Biochemist: The target is the potassium transporter TrkA from an unclassified Spirochaetota organism, possibly just one domain of it, and the binder is an 86-residue minibinder.

Target: MQKYAVIGLGNFGMHMAKSLAEYGSEVTGIDIDSAKLSQAGRFLKNPVKGDVTDTGFLESLNLKSMDGVLVSAGTDLGLNILVTLNLKKLGIQKIIVCAYSENHYKIIEQIGVQEIIFPQRDVAAWLGKKLSMKNVLDYIPLAGEYVVMNVKPPKSFIGVSIRDLQIGARFQCQILGIKYLEGNESWNPDKPEWENMRIAPTANEVIPANSVLLFLGKRSDLRKIQDMD

Starting design: MTLKEMLKILKKMLKKLAKEVPDNPIFRDALEVMIKETEQIIKSKNKFKKKKFIKKAIFALKIISKQNGGFDKSDFDILDEIEKDV

Computed backbone of the complex, before any changes:
Amino acid sequence: MQKYAVIGLGNFGMHMAKSLAEYGSEVTGIDIDSAKLSQAGRFLKNPVKGDVTDTGFLESLNLKSMDGVLVSAGTDLGLNILVTLNLKKLGIQKIIVCAYSENHYKIIEQIGVQEIIFPQRDVAAWLGKKLSMKNVLDYIPLAGEYVVMNVKPPKSFIGVSIRDLQIGARFQCQILGIKYLEGNESWNPDKPEWENMRIAPTANEVIPANSVLLFLGKRSDLRKIQDMD
Amino acid sequence: MTLKEMLKILKKMLKKLAKEVPDNPIFRDALEVMIKETEQIIKSKNKFKKKKFIKKAIFALKIISKQNGGFDKSDFDILDEIEKDV
């Protein structure tokens, strides 16, 4: 049985504590707010009231024996930094910090915490991508401007072989795979698009009307294909 | 195996594959950019950042090598081992 402490039972901390408990971990949830502790008590055996700026209190929690300590202490930068530093001074090795801002993230990185998450930034970036990119079903940034991208084929590609399209010469990108969509096949948003693709299509393969193309290229070059149709 | 050791192995594999795709400048340039990014990621203190990049590098190595060749079973076994450990 794994043991975790969750410092701060705000929105993210509460959901994290609940998720850890649901997967069978022993969770110590820590906050100064009695209402949050009462809420956590509905699914945690060990809600603990205390002031995490008090090093004596932190020492009393036996955090060194735990598999990890999550710091999610809201939007007070000073509080988040102080708690993180106090945990490091106590020799806690397995600290996970939930950053709420870029400055918080940068400071925690400089302090030397190795496990930093930034849910609001990461979810917003993911959702902004999904909402804004027409004809793009998914993409993976690799490095620099290079991405791997799922694109519905432009009308002018349909019925043309990969060789005859001359994608490399025309657009400086590479087709990596073709997913053939059958009439009763539905897109599953919970699976990566590339797992259901036929990888390494030959130059003789013809682009089908009901398909998804997987591209490798620079984002700027792939935009030329996205802007078709 | 540490994340740093995984990244060093992946950097070597990126370099190996870049030599095996001489007639595809798109693959070669993408691999070279990934090699430079690997050097920066090795220096990072953030484990989640390293883990995310390791997964991207494994994906790129697998998909490009399946298209062009250049990797044998032992290369894919190494990638599978790293993927399980990350």

Where does the binder sit?

Structural biologist: On a surface made largely of strands. Binder helix 2 lays I26 and F27 over the target's Q172 to Q174, L176 and L216, then runs past target Y146 and A143. Binder helix 3 starts beside target Q114 and continues across I140, V148 and W194 to A200. All structures and binding changes here are computational predictions rather than observations. Each trial mutates the working design, meaning the best so far, and is compared with it.

Biochemist: What do I26M and V33A do in the first trial?

Structural biologist: Predicted affinity decreases. Binder I26 rests against target Q172 and C173, whereas the longer methionine leaves Q172 and reaches Y146, Q174 and L216. Alanine at 33 keeps target A143 but loses Y146, and binder A30 comes off target L216. Neither mutation can be blamed separately.

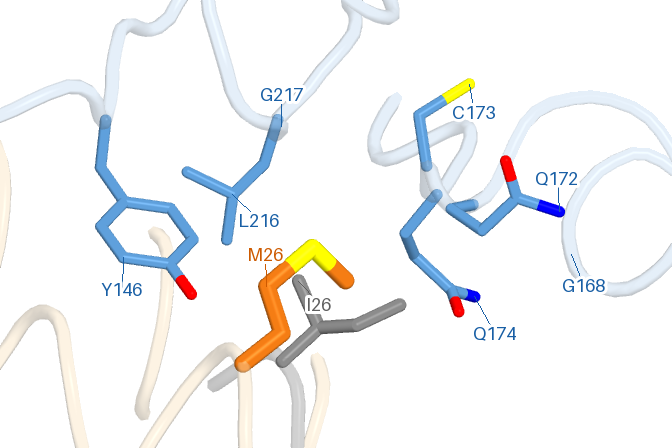
I26M is shown near target Q172, C173 and L216, with the old side chain gray, the new one orange and target residues blue. In every panel, a dashed line is a polar contact in that particular model; the text follows the consensus of the predictions, so the two can differ.

Biochemist: And D29H, A60G and I63V?

Structural biologist: That set is predicted to be deleterious. Histidine still touches target Y146 but lacks the aspartate's hydrogen bond, and the shorter valine keeps target L176 while losing I199. Position 60 only grazes target L142 either way, though glycine may destabilize the helix.

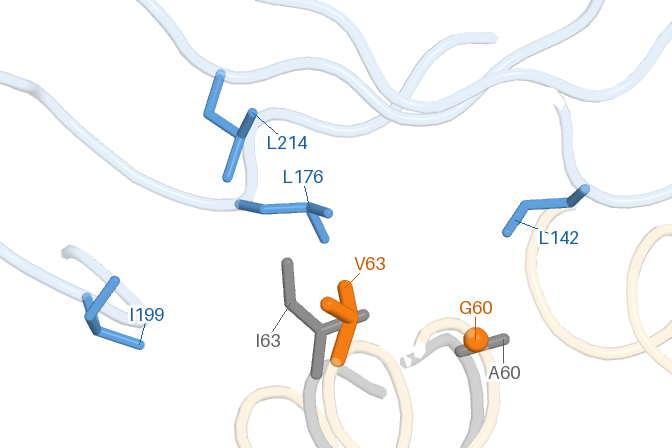
I63V and A60G are shown with target L142, L176 and I199.

Biochemist: What about F27Y, M34F and K56L?

Structural biologist: Predicted affinity decreases sharply, and the variant cannot be placed reliably on the target. Beforehand, F27 lies against target Q174, L176 and L216, M34 meets L142 and A143, and K56 hydrogen-bonds to the P141 backbone. A leucine side chain cannot donate such a bond, which may contribute.

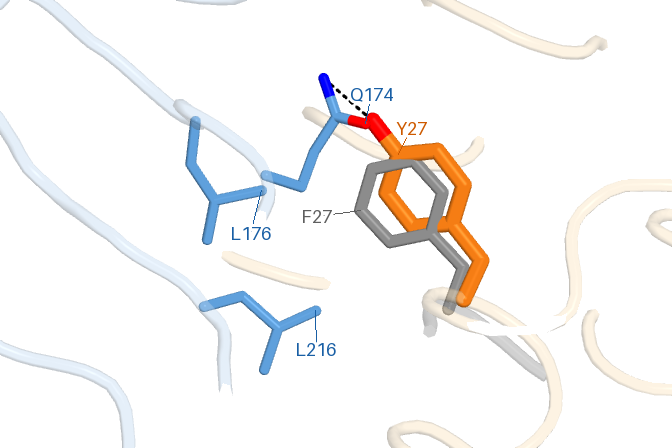
F27Y is shown beside target Q174, L176 and L216.

Biochemist: How do F27W, F48Y and F59I fare?

Structural biologist: They are predicted to be strongly deleterious, with no trustworthy bound structure. Three aromatic contacts change together: F27 by target L216, F48 along E115 to I117, and F59 against I140, V148 and W194. Tryptophan might crowd its site, or isoleucine underfill its own.

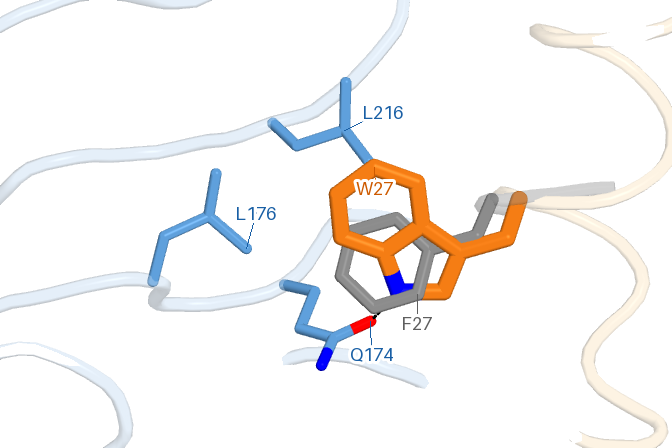
F27W is shown with target Q174, L176 and L216.

Biochemist: What happens with F59Y and Q67N?

Structural biologist: Predicted affinity increases, and this becomes the working design. Tyrosine keeps the ring's contacts with target I140, V148 and W194 and adds a hydrogen bond to E193, so it seems to suit a hydrophobic patch with a polar rim. At 67, the shorter amide bonds to the target backbone at L176 instead of I175 and A200. Binder I64 and K66 also gain contacts with target L216 and W194, respectively, while I63 loses I199. Either mutation, or both, could be responsible.

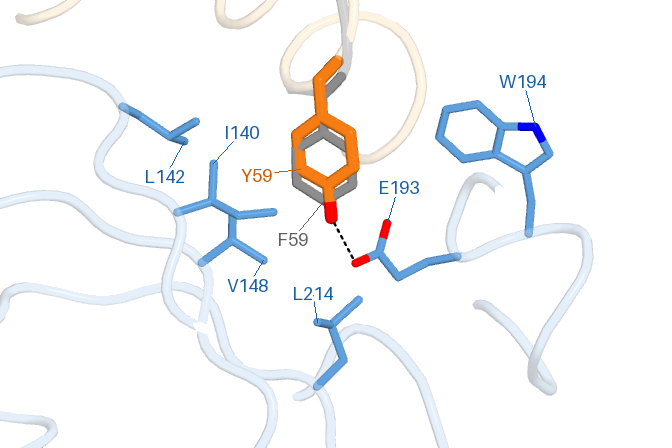
F59Y is shown among target I140, V148, E193 and W194.

Biochemist: On that background, what about F27Y, N46V and K47P?

Structural biologist: They are predicted to be neutral, so the working design stays. Tyrosine at 27 retains the phenylalanine's partners, suggesting that F27Y alone does not explain the third trial. Valine trades a hydrogen bond with target Y105 for packing against E115 and I116. Proline, which has no backbone NH, loses the backbone bond to target Q114. New bonds from binder K45 and N67 may compensate.

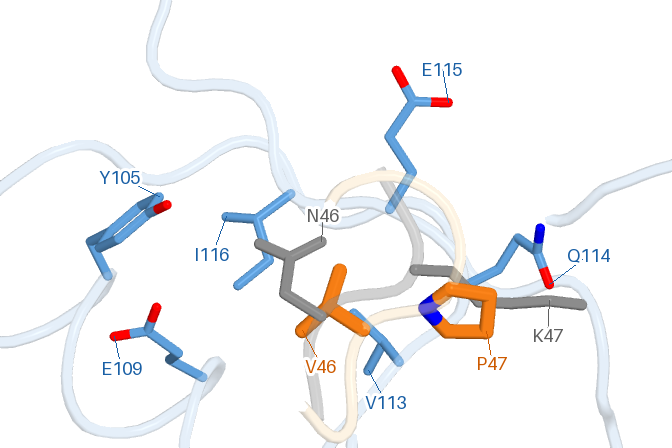
N46V and K47P are shown near target Y105, Q114, E115 and I116.

Biochemist: And N46D with F48M?

Structural biologist: Predicted affinity is essentially unchanged, and neither is kept. Aspartate preserves the hydrogen bond to target Y105. Methionine, like the phenylalanine in this working design, only brushes the target strand around I116, which may explain the tolerance.

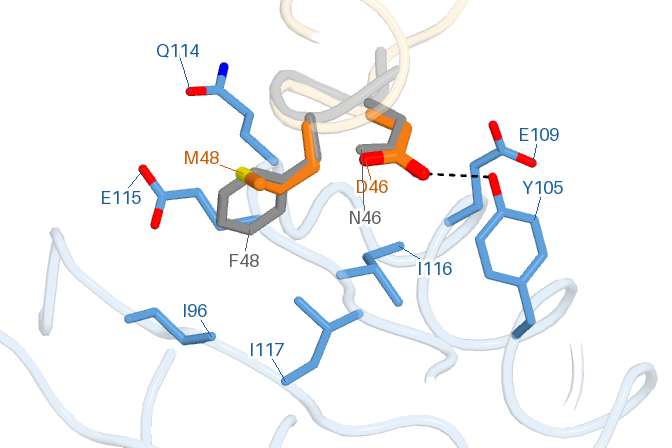
N46D and F48M are shown with target Y105, Q114, I116 and I117.

Biochemist: What do I26A and F27L give?

Structural biologist: A large decrease in predicted affinity. I26 covers target Q172, C173, Q174 and L216, whereas alanine hardly reaches the surface. Leucine at 27 keeps target L216 but gives up Q174 and L176. Shrinking both neighbours probably leaves this patch poorly covered.

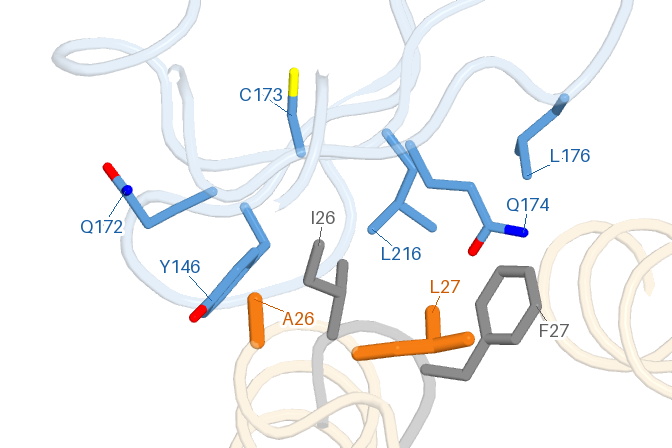
I26A and F27L are shown against target Q172, Q174, L176 and L216.

Biochemist: How about D29V, E37Y and K47H?

Structural biologist: The combination is predicted to be highly deleterious, and its placement is too uncertain to read new contacts. In the working design, D29 touches target Y146, E37 hydrogen-bonds to the G144 backbone, and K47 pairs backbones with Q114. Replacing glutamate with a bulky ring beside that target loop is one possible cause.

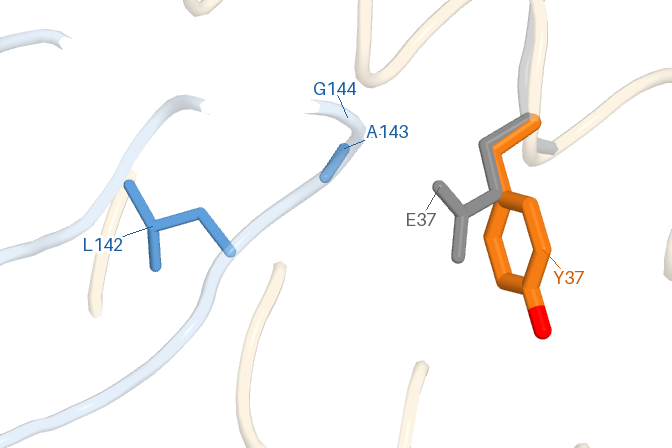
E37Y is shown near target L142, A143 and G144, with the variant laid onto the working design's pose.

Biochemist: What follows from I26Y, K56I and Y59K?

Structural biologist: Predicted affinity decreases greatly, and no dependable complex emerges. The mutations enlarge the residue over target C173, remove the lysine that bonds to P141, and put a flexible charge where a ring meets I140, V148 and W194. Any of these could hurt.

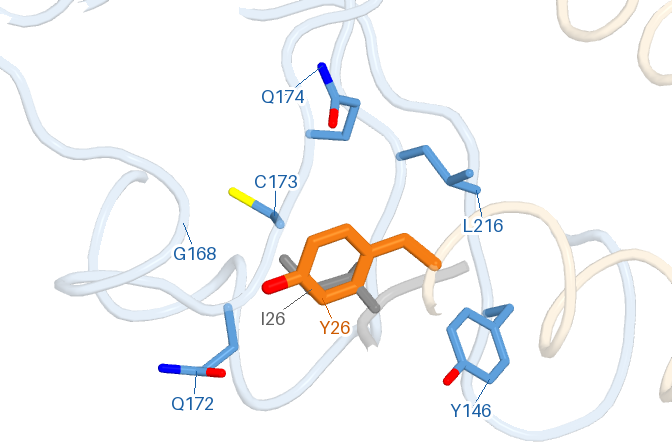
I26Y is shown with target Q172, C173, Q174 and L216.

Biochemist: And I26S with K66W?

Structural biologist: This pair is predicted to be severely deleterious, again without a reliable binding geometry. Small, polar serine probably cannot replace isoleucine's packing around target C173 and L216. However, tryptophan also adds bulk where K66 meets target W194, so the cause remains open.

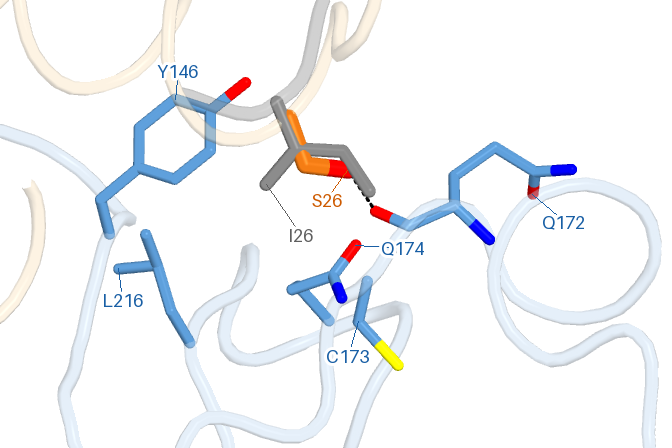
I26S is shown beside target Q172, C173, Q174 and L216.

Biochemist: What about M34L and F48Y?

Structural biologist: Predicted affinity decreases. Methionine spans target L142 and A143, but branched leucine touches only A143. Tyrosine at 48 settles against target I117. Elsewhere, binder A30 and V33 lose target L216 and Y146, and K56 loses its bond to P141, so the helices may sit less snugly.

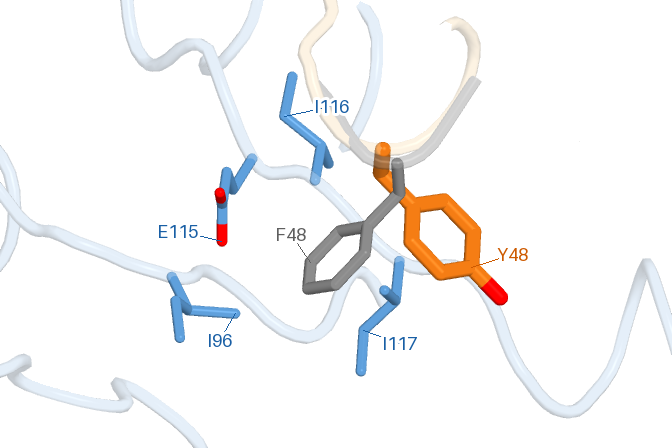
F48Y is shown near target I96, E115 and I117.

Biochemist: How do F27V and N67D turn out?

Structural biologist: They are predicted to be deleterious. Valine, like leucine earlier, keeps only target L216, and neighbouring binder I26 loses Q174 and L216. Aspartate stays against target L176 and A200, with the backbone hydrogen bond moving to A200. The missing ring is a plausible cause, though the new charge may matter too.

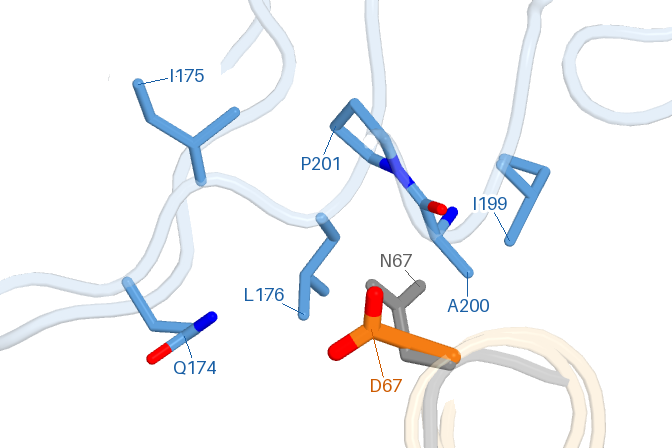
N67D is shown with target I175, L176 and A200.

Biochemist: And K45Q with N67A?

Structural biologist: Predicted affinity holds about level, so the working design stands. Position 45 only skims target Q114 with either residue. Alanine at 67 loses the bond to the target L176 backbone and most of its packing. The contacts don't explain why that costs so little, but the bond appears dispensable.

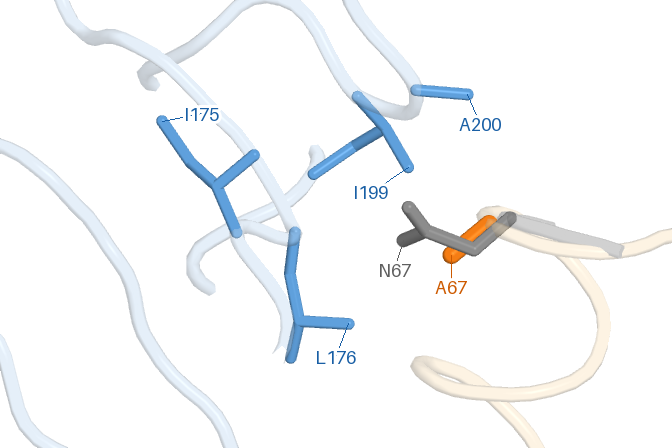
N67A is shown beside target L176, I199 and A200.

Biochemist: What do I26V, D29N and V33A do?

Structural biologist: They are predicted to be beneficial, and all three enter the working design. Valine retains isoleucine's target partners, Q172, C173, Q174 and L216. Asparagine stays on target Y146 without the negative charge. Alanine keeps target A143 and loses Y146, while binder I63 regains I199. These modest shifts don't clearly explain the gain. V33A also appears in the deleterious first trial, so it cannot be called helpful by itself.

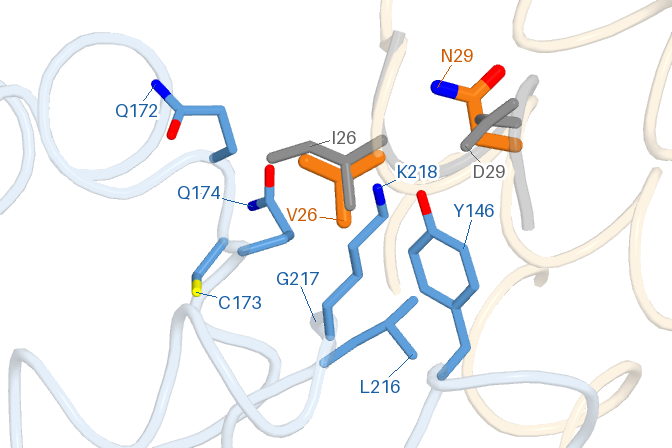
I26V and D29N are shown with target Y146, C173, Q174 and L216.

Biochemist: What about F48Y and I63L?

Structural biologist: The pair is predicted to be neutral and is not carried forward. F48 now lies against target I96, E115 and I117, and tyrosine keeps only I117. Leucine at 63 retains target L176, I199 and L214 and exchanges W194 for V148. Similar hydrophobic bulk, plus a new salt bridge from binder K51 to target E115, may preserve the balance.

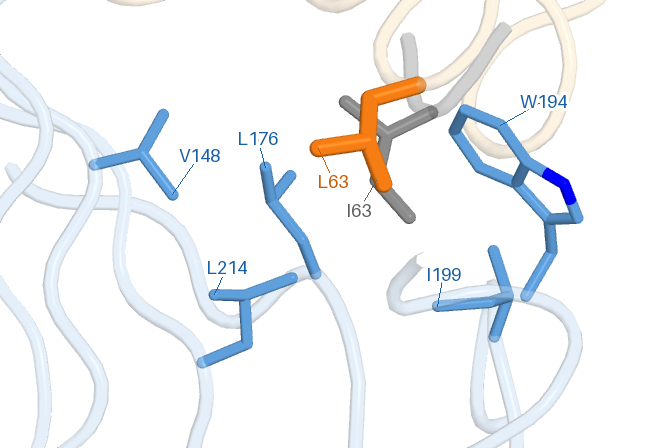
I63L is shown among target V148, L176, W194, I199 and L214.

Biochemist: Which design comes out best overall?

Structural biologist: The one carrying I26V, D29N, V33A, F59Y and Q67N. Its predicted affinity is far higher than the starting design's, and its interface is modelled with confidence.

Final design: MTLKEMLKILKKMLKKLAKEVPDNPVFRNALEAMIKETEQIIKSKNKFKKKKFIKKAIYALKIISKNNGGFDKSDFDILDEIEKDV

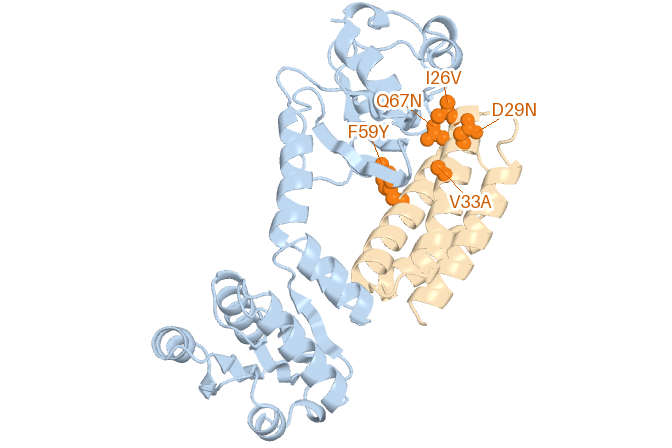
The whole final complex is shown with the target pale blue, the binder pale orange and the side chains that differ from the start as orange spheres.

Biochemist: So what does this target want from a binder?

Structural biologist: Every trial combines mutations, so single-position preferences are inferences. On binder helix 2, the predictions favor a branched hydrophobic residue at 26, valine or isoleucine, beside phenylalanine or tyrosine at 27, together covering target Q172 to Q174, L176 and L216. The best combination adds asparagine at 29 against target Y146 and alanine at 33, and retains M34 and E37 by target A143.

On helix 3, they favor tyrosine at 59, lying against target I140, V148 and W194 while bonding to E193, lysine at 56 for the target P141 backbone, and isoleucine or leucine at 63. Binder positions 45 to 48 and 67 tolerate several substitutions.

The predictions argue against combinations that shrink 26 to alanine or serine, enlarge it to methionine or tyrosine, put an aliphatic residue or tryptophan at 27, remove the ring at 59, or replace M34 or K56.